Shaping a minibinder against a bacterial YaeF/YiiX amidase

The starting design is a 79-residue minibinder with three helices and no reliably predicted position on its target, a bacterial permuted papain-like amidase of the YaeF/YiiX (C92) family.

Target sequence: MKKITAALITFLNVLLFLKPRKAAAPTPRPELKPGDLLFSPIGEKDSFYIGHVGIVTEDDSVIHSIPKGLKKDDADHFFRKFARLSLYRARDEEAGARAAAFAKRIYESNPRAPYRFFTDLKNTGGKQYCTKLVWQAYYYGAGIKLKNFPLFARALHPELIKDSRHLYKVRT

Starting binder sequence: HKRERVAEIRRRAKALAAEPLRRRGFSEEMVRAMARVIEAPAEQAYDRMIEKGKSSEEDLELTADELAVGADYLARKQR

Every structure and effect described here comes from computation rather than measurement. Each step mutates the binder and is compared with the working design, the best so far.

Step 1 changes glycine 70 to phenylalanine in helix 3, with no dependable contacts to go on. Would this variant be preferred over the starting design?

Result: No, the start is predicted to bind better and is kept. Neither has a settled position, so contacts cannot explain the difference.

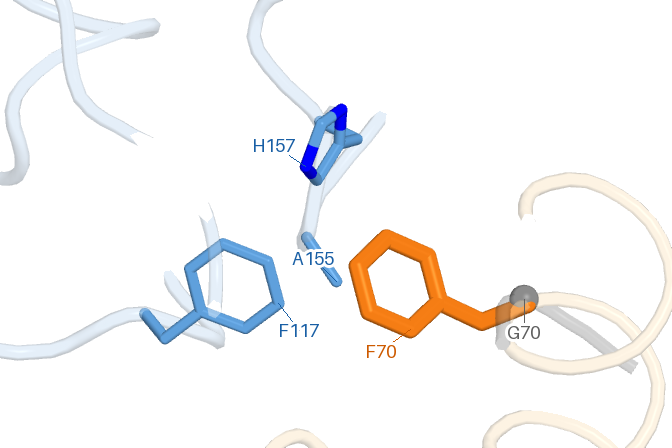
Glycine 70 to phenylalanine near target Phe117, Ala155 and His157, with the old binder overlaid on the new pose, the old residue gray, the new orange and the target's blue. Here and below, any dashes link polar atoms that lie close in one sampled model; the text follows the consensus of the predictions, so the two can differ.

Step 2 changes lysine 54 to isoleucine in a loop whose partners are unknown. Does this make a better or a worse binder?

Result: A worse one, as modelled, and it is set aside. Placement stays uncertain, though a hydrophobic side chain may be ill suited to this loop.

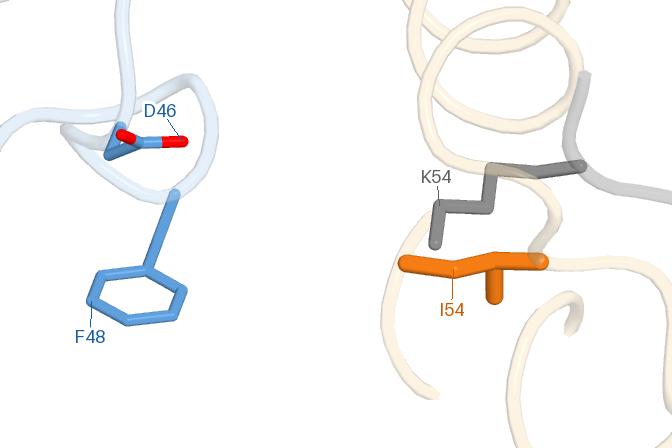
Lysine 54 to isoleucine, with target Asp46 and Phe48.

Step 3 changes glutamine 44 to isoleucine in helix 2, again without known contacts. Is that a gain or a loss for binding?

Result: A predicted loss, so the start remains the working design. No trustworthy interface emerges to suggest why.

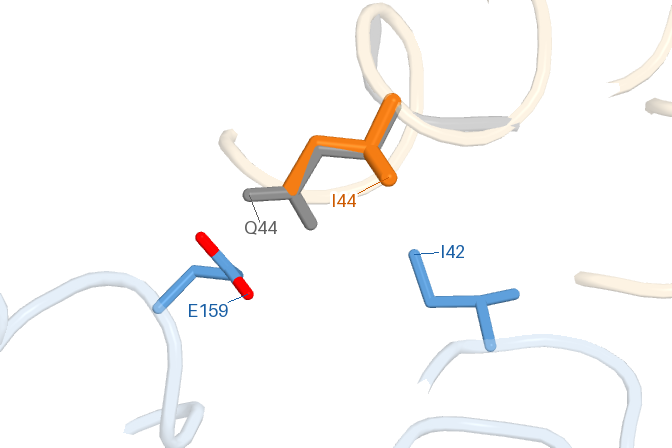
Glutamine 44 to isoleucine, overlaid on the new pose near target Ile42 and Glu159.

Step 4 changes proline 20 to glutamate in helix 1, where the proline has no established partner. Would the variant engage the target better?

Result: Yes, it is predicted to bind far better and becomes the working design. The binder now has a defined position, with Glu20 forming a salt bridge to target Arg154. The charge pair probably anchors it, and removing proline may also steady the helix.

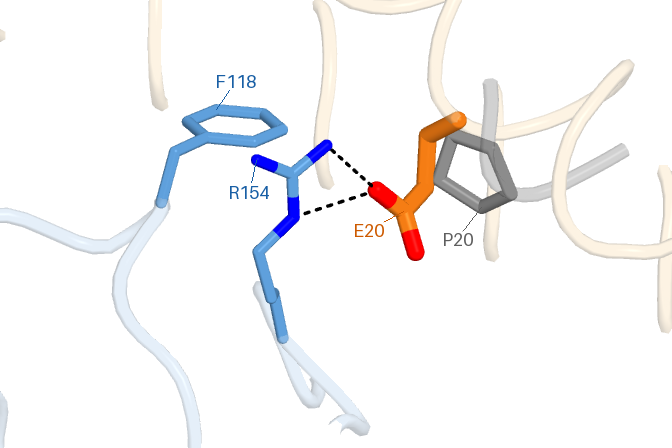
Proline 20 to glutamate, with target Phe118 and Arg154.

Step 5 changes arginine 76 to glutamate in helix 3, where the arginine rests against target Leu160. Is the binder better or worse for it?

Result: Far worse in the prediction, so Arg76 stays. The variant loses its defined position, perhaps because the shorter, oppositely charged glutamate cannot replace arginine's packing.

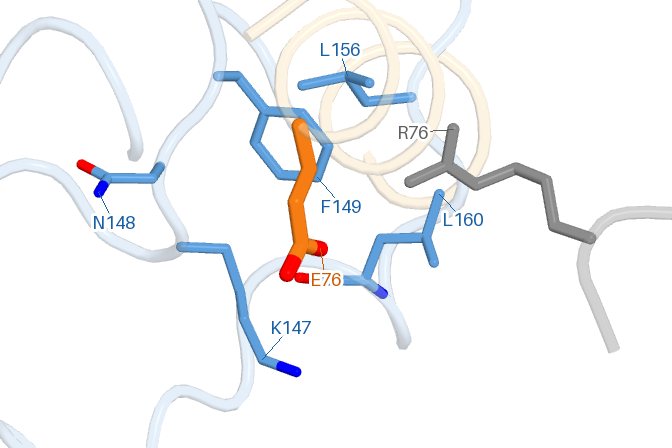
Arginine 76 to glutamate, overlaid on the earlier pose near target Phe149, Leu156 and Leu160.

Step 6 changes glycine 70 to phenylalanine with Glu20 present and the glycine grazing target Ile50. Would binding gain or lose?

Result: A large computed loss, and the mutation is dropped. The binder can no longer be placed reliably, suggesting that this arrangement lacks room for the ring.

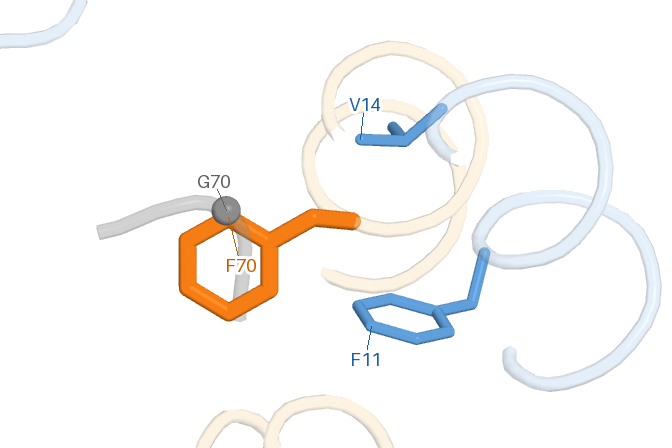
Glycine 70 to phenylalanine, overlaid on the earlier pose near target Phe11 and Val14.

Step 7 changes glutamate 61 to glutamine, glutamate 66 to lysine and tyrosine 73 to arginine, all in helix 3. Glu61 has no steady partner. Glu66 touches target Phe48, Tyr49 and Phe117 and hydrogen-bonds to the Tyr49 backbone, while Tyr73 lies against target His157, Glu159 and Leu160. Would this variant be preferred?

Result: No, the working design is expected to bind far better and stays. The variant has no settled position. Disrupted packing or a more positive helix could be responsible, but the mutations cannot be judged separately.

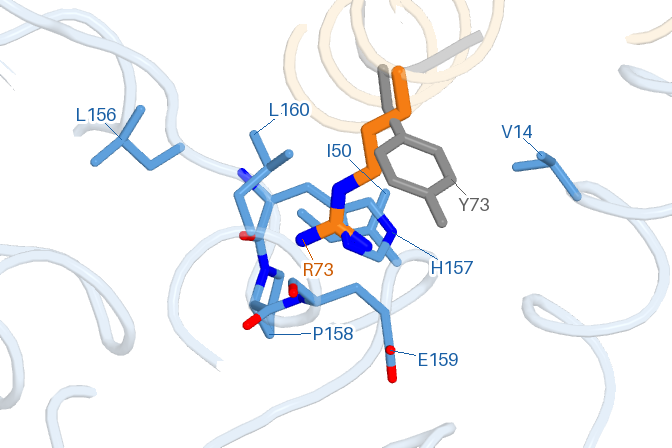
Tyrosine 73 to arginine, overlaid on the earlier pose near target His157, Glu159 and Leu160.

Step 8 changes proline 41 to leucine in helix 2, plus aspartate 65 to glutamate and aspartate 72 to isoleucine in helix 3. Pro41 makes no lasting contact, Asp65 forms a salt bridge with target Arg116 and touches Phe118, and Asp72 brushes target Ala155. Does the combination make a better or a worse binder?

Result: A far better one, as modelled, and all three mutations carry forward. Leu41 meets target Phe11 and Leu15, Ile72 meets target Phe118, and Glu65 keeps aspartate's contacts while adding a hydrogen bond to the target's Phe117 backbone.

The binder also shifts. Its Gln44 hydrogen-bonds to target Tyr49, its Glu66 trades packing against target Tyr49 for Ile50, and its Glu61 pairs with target Arg116, which is no longer close to the like-charged binder Arg12. Better hydrophobic coverage and charge matching probably help, though no single mutation can take the credit.

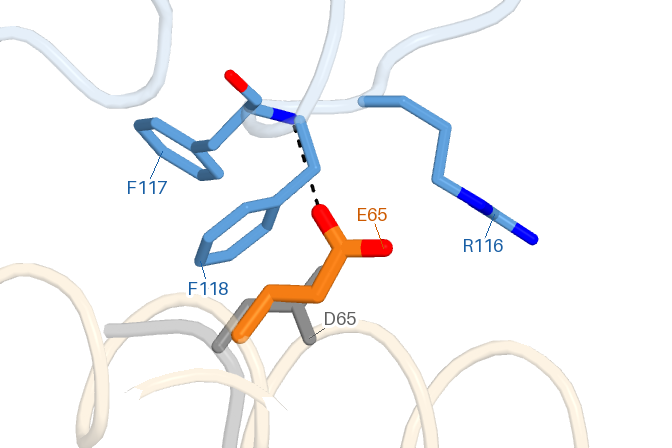
Aspartate 65 to glutamate, with target Arg116, Phe117 and Phe118.

Step 9 changes leucine 16 to isoleucine and arginine 24 to glutamate in helix 1, plus glutamate 65 to isoleucine. Leu16 touches target Phe118, Arg24 has no steady partner, and Glu65 holds target Arg116, Phe117 and Phe118. Is this a gain or a loss?

Result: A large predicted loss, and none is kept. Both isoleucines touch target Phe118 and Ile65 also meets Phe117, but the salt bridge and hydrogen bond at position 65 vanish. The binder shifts, gaining contacts with target Ile9 and Phe17 and losing some with Tyr49. Losing Glu65's polar bonds is a plausible cause, though it is not isolated.

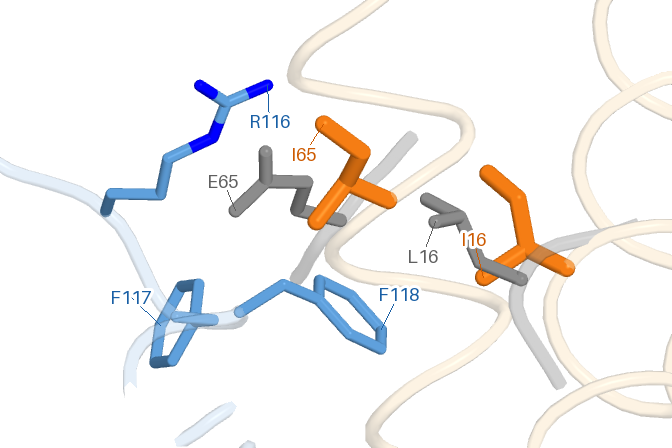
Glutamate 65 to isoleucine and leucine 16 to isoleucine, with target Arg116, Phe117 and Phe118.

Step 10 changes glycine 70 to phenylalanine where the glycine now lightly touches target Phe11 and Tyr49. Would this be preferred over the working design?

Result: Yes, it is predicted to bind better and is carried forward. Phe70 nestles against target Leu12, Ile42 and Tyr49. The shift in step 8 probably lets a previously harmful ring reach this hydrophobic patch.

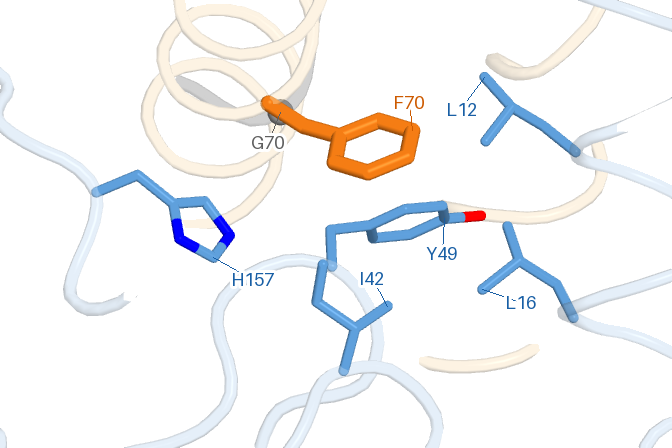
Glycine 70 to phenylalanine, with target Leu12, Ile42 and Tyr49.

Step 11 changes glutamine 44 to lysine, replacing a hydrogen-bond partner of target Tyr49. Does the binder become better or worse?

Result: Neither; predicted binding stays comparable, and Gln44 remains. Lysine only skims target Tyr49, which also loses its hydrogen bond to the binder's Ala45 backbone and its contact with binder Leu67. These interactions seem dispensable here.

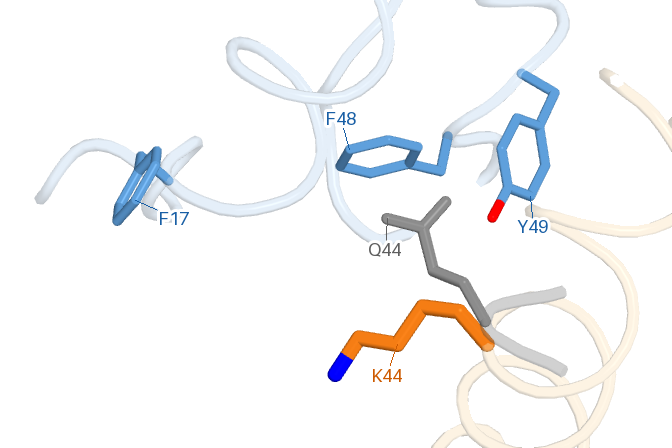
Glutamine 44 to lysine, with target Phe17, Phe48 and Tyr49.

Step 12 changes leucine 62 to glutamine in helix 3, where the leucine leans on target Tyr115 and Arg116. Would that be a gain or a loss?

Result: Neither, as computed, so Leu62 stays. Glutamine touches target Pro67 and Tyr115, suggesting that a polar side chain of similar size serves about equally well.

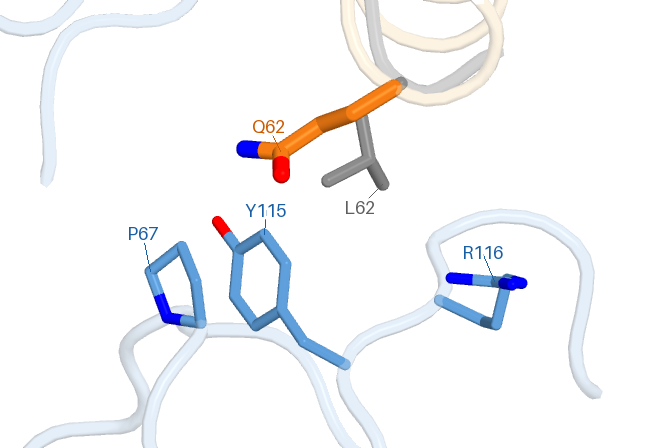
Leucine 62 to glutamine, with target Pro67, Tyr115 and Arg116.

Step 13 changes valine 69 to phenylalanine in helix 3. The valine sits among target Ile50, Phe117, Phe118, Ala155 and His157. Would the variant be favored?

Result: No, the working design is predicted to bind better and is retained. The ring adds target Tyr129, Leu156 and Pro158 but loses Phe118, and binder Lys52 stops packing against target Asp46. The extra bulk probably crowds an already filled site.

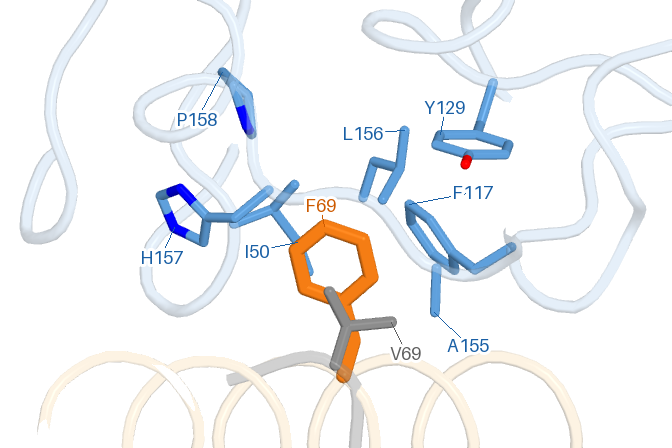
Valine 69 to phenylalanine, with target Ile50, Phe117, Tyr129 and His157.

Step 14 changes glutamate 29 to tyrosine in helix 2, where the glutamate touches target Met1. Is this a better or a worse binder?

Result: Neither; modelled binding is similar, and Glu29 stays. Tyrosine meets target Ile4 and hydrogen-bonds to Thr5, but contacts so near the chain's end may contribute little.

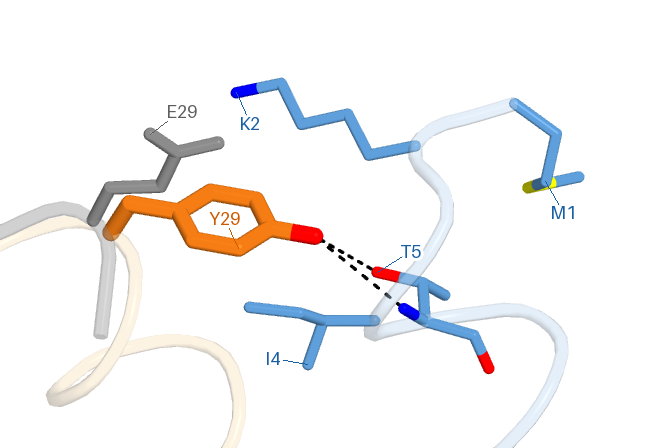
Glutamate 29 to tyrosine, with target Met1, Ile4 and Thr5.

Step 15 changes lysine 52 to arginine in helix 2. The lysine rests on target Asp46 and hydrogen-bonds to its backbone. Does binding gain or lose?

Result: Neither, by prediction, and Lys52 stays. Arginine makes the same contacts, so either long, positive side chain appears adequate.

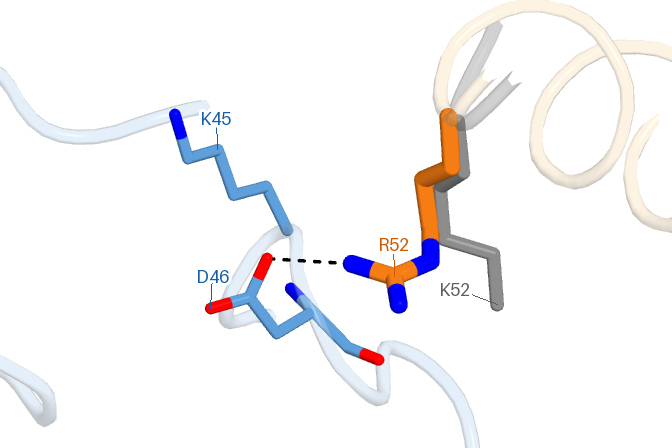
Lysine 52 to arginine, with target Lys45 and Asp46.

The best design overall comes from step 10. It carries Glu20, Leu41, Glu65, Phe70 and Ile72, has a confidently modelled interface, and is predicted to bind far better than the start.

Final binder sequence: HKRERVAEIRRRAKALAAEELRRRGFSEEMVRAMARVIEALAEQAYDRMIEKGKSSEEDLELTAEELAVFAIYLARKQR

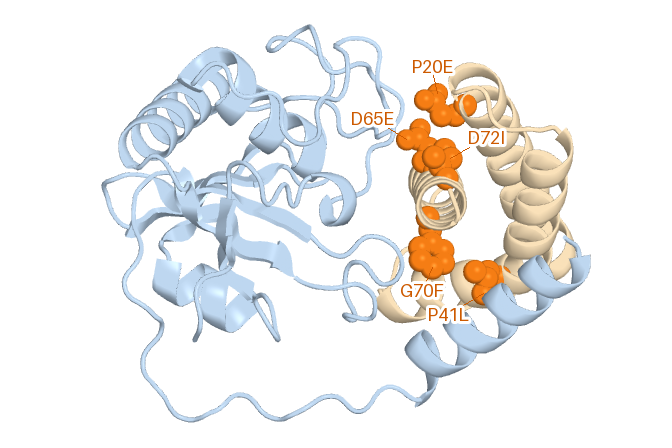
The final complex, with the target pale blue, the binder pale orange and side chains that differ from the start as orange spheres.

The predictions favor acidic binder residues facing the target's arginines: Glu19 and Glu20 at Arg154, and Glu58, Glu61 and Glu65 at Arg116. They also favor fitted packing along helix 3, with a compact Val69, Ile72 against target Phe118, and Tyr73 and Arg76 against target Leu160. An aromatic ring at binder position 70 helps only once Leu41, Glu65 and Ile72 are present. Binder positions 29, 44, 52 and 62 tolerate the alternatives tried in the final design.

The predictions disfavor proline at binder position 20, phenylalanine at 69 and glutamate at 76, along with combinations that remove Glu65, or Glu66 and Tyr73. Additional contacts alone do not ensure better predicted binding, since a side chain must also suit the way the whole binder sits.